# Reading a nanobody interface, residue by residue

A phenylalanine set between a glycine and a proline marks a surface loop of the target, a DUF4242 domain-containing protein. This loop, a second loop and neighboring helices form the site faced by a nanobody. All structures and changes in binding described here are computed, not measured.

Target: MARFLIERHIPGIEKMGPAELKAVARKSNNVLAELGSTIRWEHSFILNGKTFCVYEAPDEELIREHARLSGFPCNSILPVAGLLDPSMGE

Starting nanobody: EVQLVESGGGTVQPGGSLRLSCEVSGTSVDKLDLGWDRQAPGKQRELVATIYSFGVILYADSVKGRFAISRDKDKNTVYLEMNNLKPEDTAVYYCDVKRLNSNLILEHLSWGQGTQVTVSS

The two are predicted to dock like this:
Amino acid sequence: MARFLIERHIPGIEKMGPAELKAVARKSNNVLAELGSTIRWEHSFILNGKTFCVYEAPDEELIREHARLSGFPCNSILPVAGLLDPSMGE
Amino acid sequence: EVQLVESGGGTVQPGGSLRLSCEVSGTSVDKLDLGWDRQAPGKQRELVATIYSFGVILYADSVKGRFAISRDKDKNTVYLEMNNLKPEDTAVYYCDVKRLNSNLILEHLSWGQGTQVTVSS
């Protein structure tokens, strides 16, 4: 299992309200259920016209398959080497 | 080559209805994020409605409840049903691909010239 950062270009995503975002999340969740328990969506950051999504998966192929089945863009997939946070400097 | 052709514009009275069509060739409509923009004289182009390939629809606040976007895979066409039209809806309406792969721009996409909608008493 590895963690990935996925860039998705979605023009207008920043203008979506709760109802639209609920529909996006439901689409993602339905595809995750089809793919099984080895892929997990942690959360996504919404920016102007794009998202950065954090997933755990065994490899990039399963992330690309999730994007294909959902119709979500998958502009880049970056493996995460680690996490750094302020508590590590204590 | 992907081509977009708009039609269905015209002149209507306030409160009237129109249906715009955007006929797509070169690819399937359900593989694109497609939508409608509009531009009134002397104003900036504004987003009206988008139907994303993942099935979600986004409307501008000014048209929610009055306009409906849809797509027909058999005819490879995106529609904009416009109801309860107001003078402020007067503009040229453009069918637009909202998401492009970088290799699909300019040389492989042919834009339409838009379709005029005029709402006047």
């Amino acid at each position: 299992m590895a963690r990935f950062l996925i860039e998705r270009h979605i023009p207008g995503i920043e203008k979506m309200g709760p109802a639209e975002l609920k529909a996006v999340a439901r689409k993602s969740n339905n595809v995750l259920a089809e793919l099984g328990s080895t892929i997990r969506w942690e959360h996504s950051f919404i920016l102007n016209g794009k998202t950065f999504c954090v997933y755990e998966a065994p490899d990039e192929e399963l992330i690309r398959e999730h994007a294909r089945l959902s119709g979500f863009p998958c502009n880049s997939i970056l493996p995460v080497a680690g996490l750094l946070d302020p508590s590590m400097g204590e | 080559e992907v081509q977009l052709v708009e039609s269905g514009g015209g002149t209507v009275q306030p409160g009237g209805s129109l249906r715009l069509s955007c006929e797509v060739s070169g690819t399937s409509v359900d593989k694109l994020d497609l939508g409608w923009d509009r531009q009134a004289p002397g104003k900036q182009r504004e987003l009206v409605a988008t139907i994303y390939s993942f099935g979600v629809i986004l409307y501008a606040d000014s048209v929610k409840g009055r306009f409906a976007i849809s797509r027909d895979k058999d005819k490879n066409t995106v529609y904009l049903e416009m109801n309860n039209l107001k003078p402020e809806d007067t503009a040229v309406y453009y069918c637009d691909v909202k998401r492009l792969n970088s290799n699909l721009i300019l040389e492989h996409l042919s834009w339409g010239q838009g379709t005029q909608v005029t709402v006047s008493s």

Numbering runs sequentially along each chain and follows no antibody scheme. Replacements are always in the binder, and the residues they touch belong to the target. Each mutant is made from, and compared with, the current lead, which at first is the starting nanobody.

## The CDR2 loop

Binder S53 hydrogen-bonds to the backbone of target G71, while F54 packs against I10, V24, G71 and F72. Does binding rise after S53->A + F54->L?

Prediction: No, it falls sharply, and the model cannot place the mutant reliably. A hydroxyl and an aromatic ring disappear together, so either loss could be responsible.

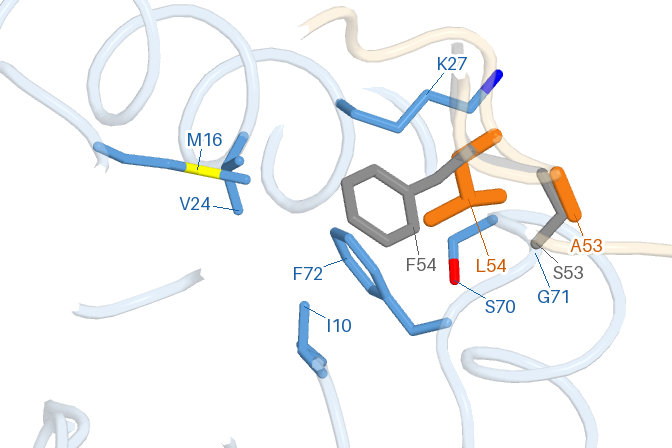
S53->A + F54->L overlaid on the lead's pose near target I10, V24, G71 and F72, with old side chains gray, new ones orange and target residues blue. Here and below, any dashes link polar atoms that lie close in one sampled model; the text goes by what most predictions agree on, which may be fewer bonds.

Would F54->Q alone help or hurt the interaction with that same nonpolar patch?

Prediction: Hurt, badly. No convincing complex forms, probably because a polar amide substitutes poorly for a ring among hydrophobic side chains.

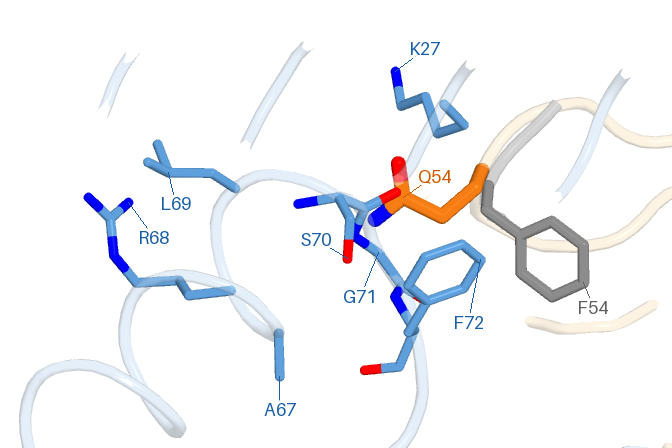
F54->Q overlaid on the lead's pose near target K27, G71 and F72.

Up, down or flat: binding after F54->G, which removes the side chain lying against target V24 and F72?

Prediction: Far down, with no dependable pose. Glycine adds no polar side chain, which suggests that the ring's packing itself matters, although extra loop flexibility may contribute.

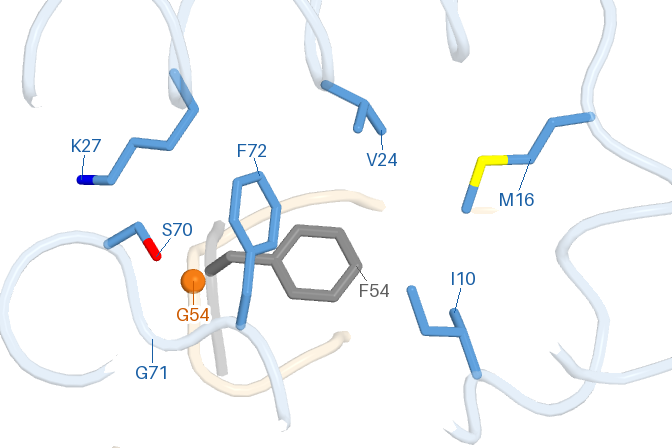
F54->G overlaid on the lead's pose near target I10, V24 and F72.

Binder L58 rests on target G12, K15 and M16. Is L58->D a neutral change?

Prediction: No, it is very detrimental, and the docking becomes uncertain. Aspartate might seem to suit K15, but it probably sacrifices nonpolar contact with methionine and the lysine's hydrocarbon stem.

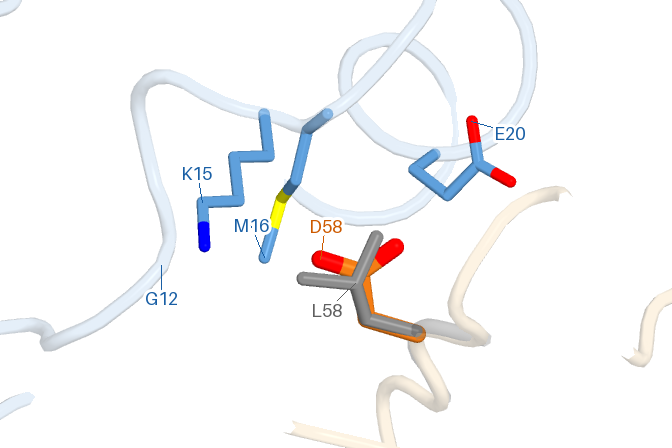
L58->D overlaid on the lead's pose near target G12, K15 and M16.

Binder Y52 packs on target I10, P11 and M16 and hydrogen-bonds to the P11 backbone. Would Y52->R disrupt binding?

Prediction: Yes, severely, leaving no trustworthy pose. Arginine can donate hydrogen bonds, but its flexible, charged side chain likely cannot reproduce the ring's fit.

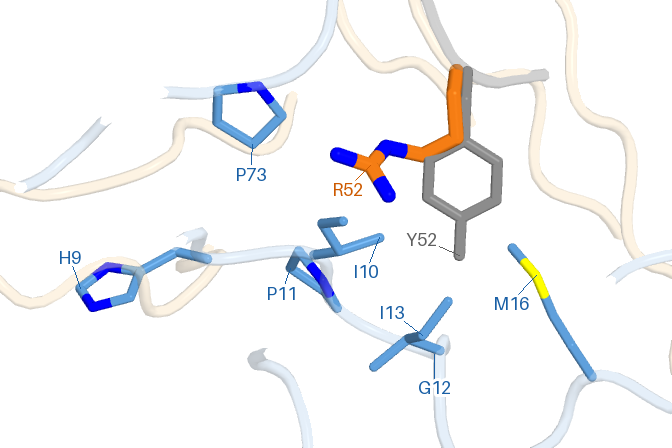
Y52->R overlaid on the lead's pose near target I10, P11 and M16.

Binder V56 sits against target M16, E20, A23 and V24, beside the patch covered by F54. Does binding rise after F54->Y + V56->T?

Prediction: No, it drops steeply, and no pose is credible. Both replacements bring a hydroxyl into largely nonpolar packing, a plausible cost that cannot be assigned to either alone.

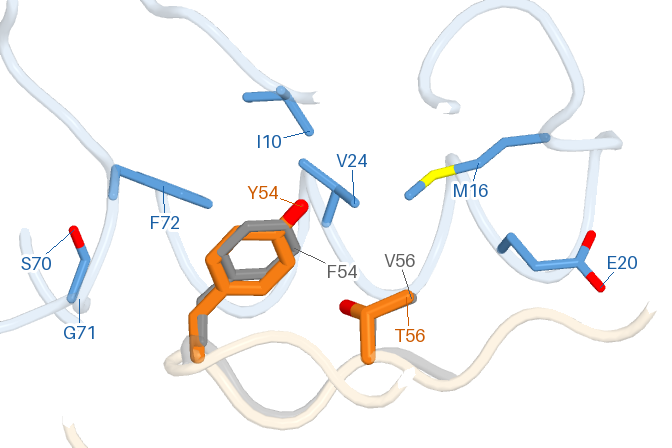
F54->Y + V56->T overlaid on the lead's pose near target M16, V24 and F72.

## CDR3 alongside CDR2

Binder L104, in CDR3, has no consistent contact with the target. Would L104->Q help or hurt?

Prediction: Help, and this mutant becomes the current lead. Q104 has no consistent partner either, so contacts do not explain the gain. Later mutants retain it unless they replace it.

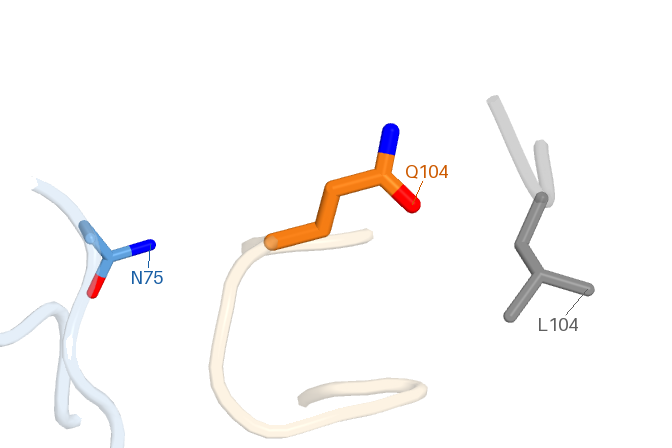
L104->Q near target N75, with the old binder laid onto the new pose.

Up, down or flat: binding after Y52->L, at the residue that covers target I10, P11 and M16 and bonds to the P11 backbone?

Prediction: Down by a wide margin, with no reliable placement. Neither leucine nor arginine stands in for tyrosine, suggesting that the site needs both flat packing and a well-positioned hydrogen bond.

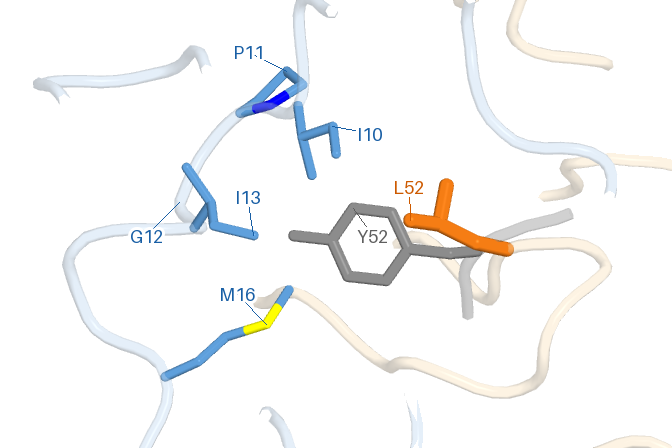
Y52->L near target I10, P11 and M16.

Is S53->W neutral, given the serine's hydrogen bond to the target G71 backbone?

Prediction: No, it is highly detrimental, and the complex is left undefined. A bulky indole probably cannot fit where serine approaches the backbone so closely.

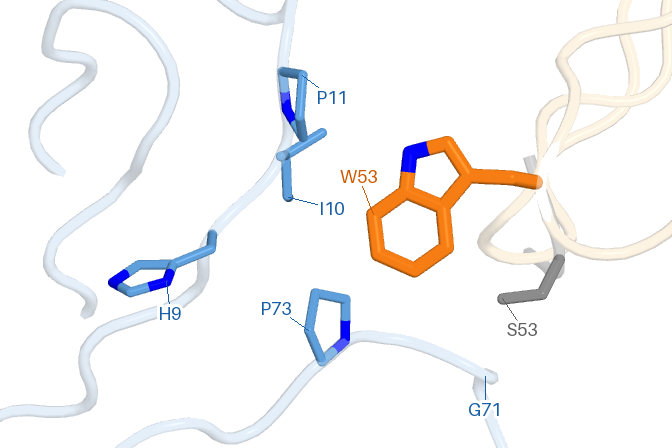
S53->W near target P11, G71 and P73.

In the current lead, F54 also reaches target M16, while binder N103 has no regular partner. Would F54->I + N103->F disrupt binding?

Prediction: Yes, heavily, with no secure pose. The earlier results at position 54 make the missing ring the likelier cause, but F103 is not tested separately.

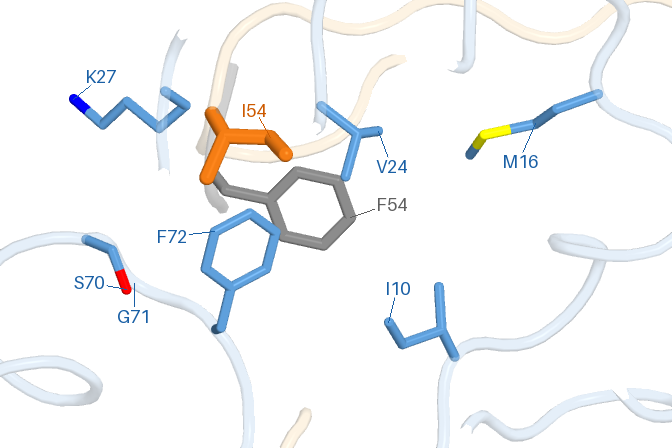
F54->I near target I10, M16, V24 and F72.

Binder V56 lies against target M16, E20, A23 and V24, and I105 packs on H9. Does binding rise after V56->L + I105->M?

Prediction: No, it falls a long way, and the model finds no firm arrangement. Both residues stay hydrophobic, so shape may be the problem at one position or both.

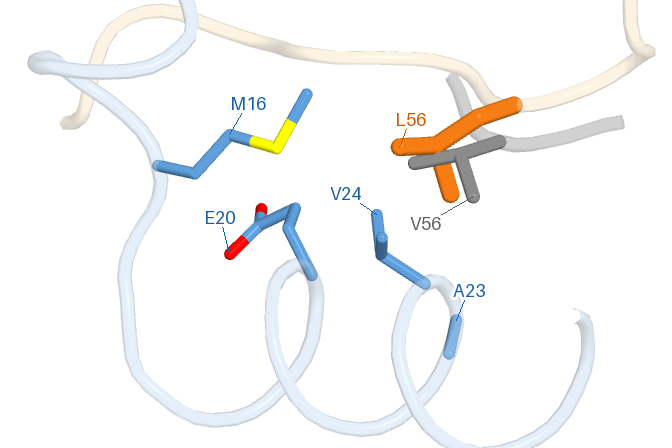
V56->L near target M16, E20, A23 and V24.

Would N103->G help or hurt, where the asparagine makes no lasting contact?

Prediction: Hurt. G103 only grazes target N75. Contacts say little here, though glycine may loosen CDR3.

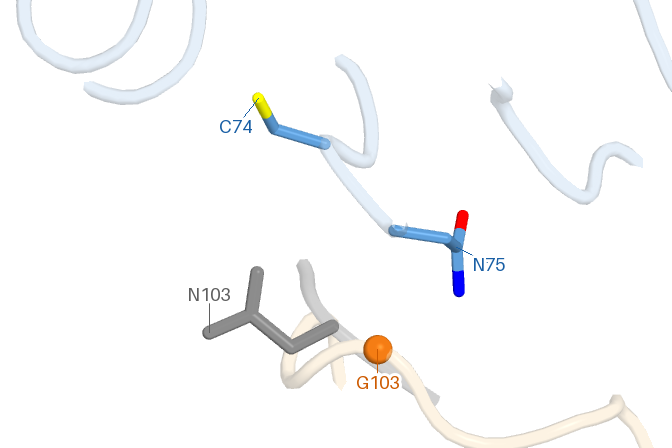
N103->G near target C74 and N75.

In the current lead, binder R99 packs on target P73 and hydrogen-bonds to the G71 backbone. Up, down or flat after R99->Q?

Prediction: Flat, so the lead keeps R99. Q99 packs on target H9 instead. Either this compensates or the arginine's contacts contribute little.

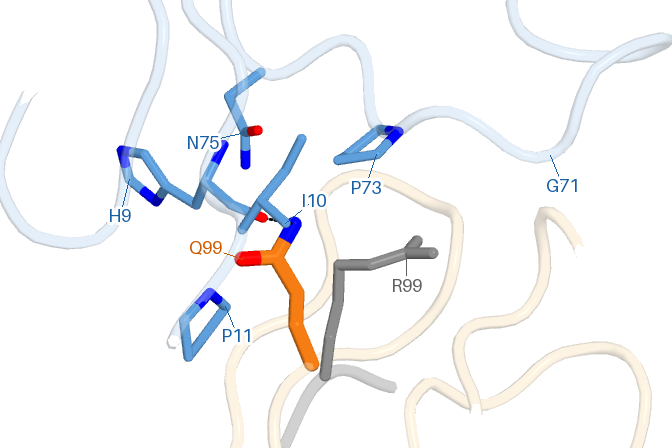
R99->Q near target H9, G71 and P73.

Is R99->K + N103->L neutral, changing both the residue on target G71 and P73 and its unengaged CDR3 neighbor?

Prediction: No, it is detrimental. K99 just brushes target P11, and L103 finds no partner. Binder L100 gains packing on target H9 and G49, but F54 loses V24. That loss may matter, although neither replacement can be singled out.

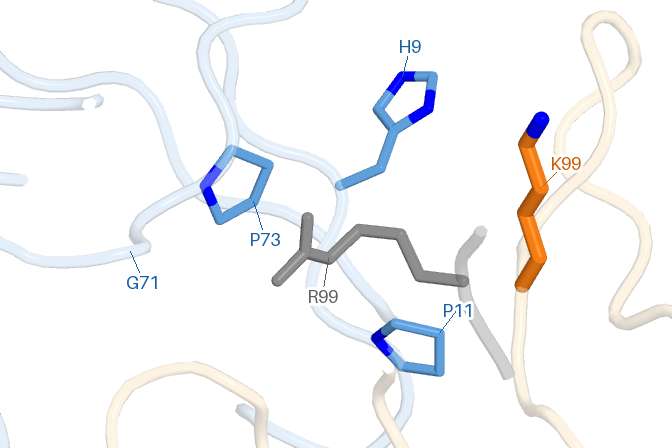
R99->K near target H9, P11, G71 and P73.

Would F54->R disrupt binding at the patch formed by target I10, M16, V24, G71 and F72?

Prediction: Yes, drastically, and no pose holds up. Burying a charge here is probably costly, and arginine, like glutamine and glycine, lacks the phenyl ring's shape.

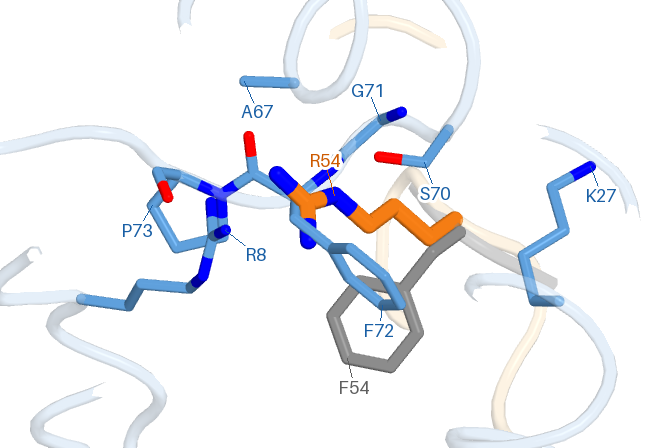
F54->R overlaid on the lead's pose near target K27, G71 and F72.

Binder Q104 still lacks a stable contact. Does binding rise after Q104->R?

Prediction: No, it falls. R104 also lacks one, so contacts leave unexplained why glutamine outperforms both leucine and arginine.

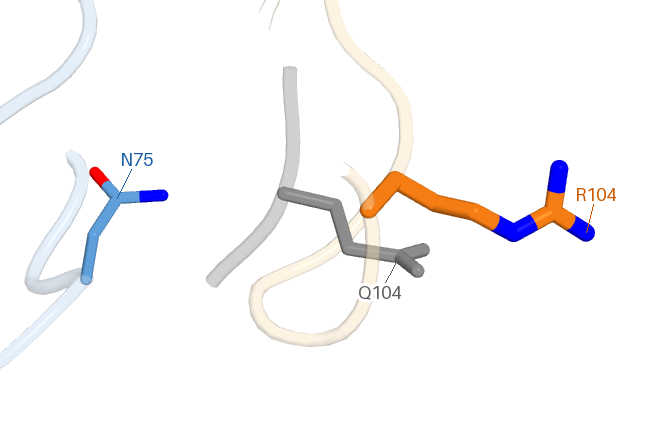
Q104->R near target N75.

Binder V56 packs on target M16, E20, A23 and V24, while S102 lightly touches F72, P73 and C74. Would V56->T + S102->F help or hurt?

Prediction: Hurt, greatly, with no believable pose. Both mutants containing T56 fare badly, which casts suspicion on its polarity. Each carries another replacement, however, and F102 could crowd the target loop.

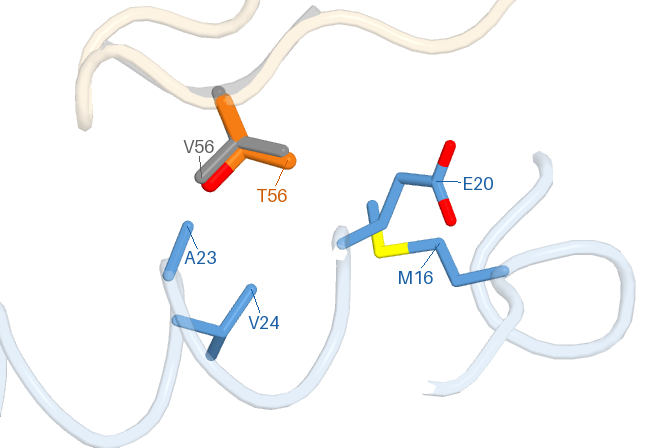
V56->T near target M16, E20, A23 and V24.

## The base of CDR3 and the CDR1 loop

Binder K98 makes only glancing contact with target P11. Up, down or flat after K98->W?

Prediction: Up, and W98 joins Q104 in the current lead. The tryptophan packs on P11, a pairing that suits an aromatic face and a proline ring. The pose also shifts: binder L100 settles on target G71, F72 and P73, while R99 gives up G71 and P73. The gain may come from this whole rearrangement.

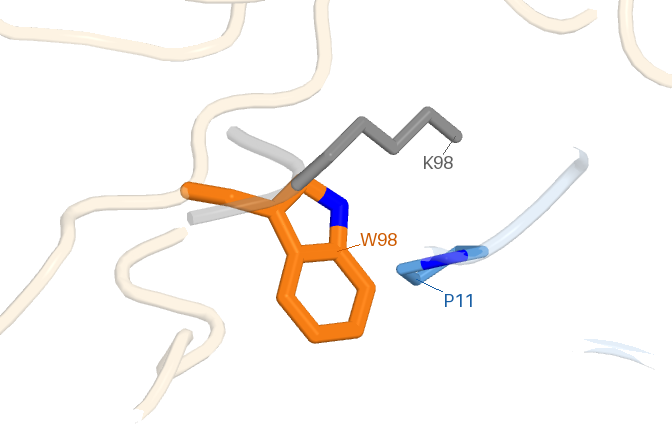
K98->W near target P11, with the old binder laid onto the new pose.

Binder K31 and D33, in CDR1, have no persistent target contacts. Is K31->D + D33->T neutral?

Prediction: No, it is beneficial, and both replacements are kept. Neither new residue engages the target steadily. An indirect effect on loop shape or charge is possible, but their contributions cannot be separated.

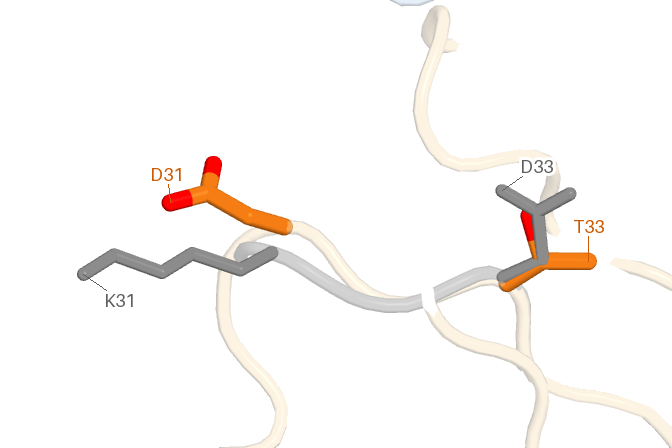
K31->D + D33->T, with no target residue close enough to be drawn.

## What the target asks of a binder

The best design carries K31->D + D33->T + K98->W + L104->Q. It is predicted to bind far better than the starting nanobody, with moderate confidence in the modelled interface.

Final nanobody: EVQLVESGGGTVQPGGSLRLSCEVSGTSVDDLTLGWDRQAPGKQRELVATIYSFGVILYADSVKGRFAISRDKDKNTVYLEMNNLKPEDTAVYYCDVWRLNSNQILEHLSWGQGTQVTVSS

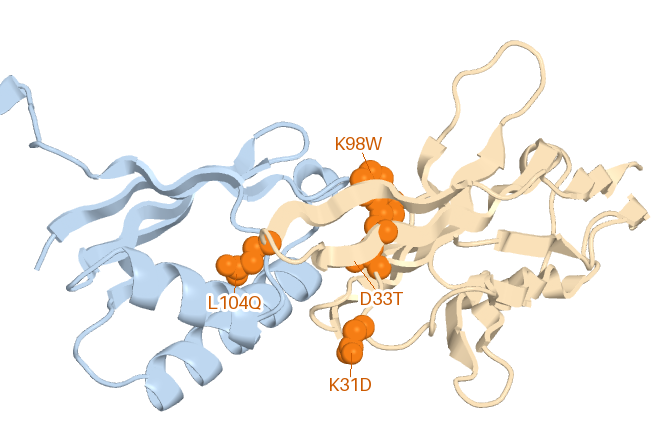
The final complex, with the target pale blue, the binder pale orange and side chains that differ from the start as orange spheres.

In this model, binder Q104 does reach the target, packing on R68 and C74 and hydrogen-bonding to the backbones of R64 and C74, the latter through its own backbone. Binder L106 lies on target P11 and P73, and framework K64 forms a salt bridge with target E20.

The predictions favor keeping the CDR2 core intact. That means tyrosine at 52 for the target's I10, P11 and M16, a small hydrogen-bonding serine at 53 for G71, and phenylalanine at 54 for the hydrophobic patch around V24 and F72. Nonpolar V56 and L58 complete the cover over M16, although the evidence for valine comes only from paired replacements.

In CDR3, the predictions favor tryptophan at 98 against target P11, with L100 on the F72 loop, asparagine at 103 and glutamine at 104. Position 99 tolerates glutamine in the earlier pose, and CDR1 does better with D31 and T33 together. The changes to avoid are charge in the hydrophobic core, bulk at 53, glycine at 103, arginine at 104, and loss of the aromatic ring at 52 or 54.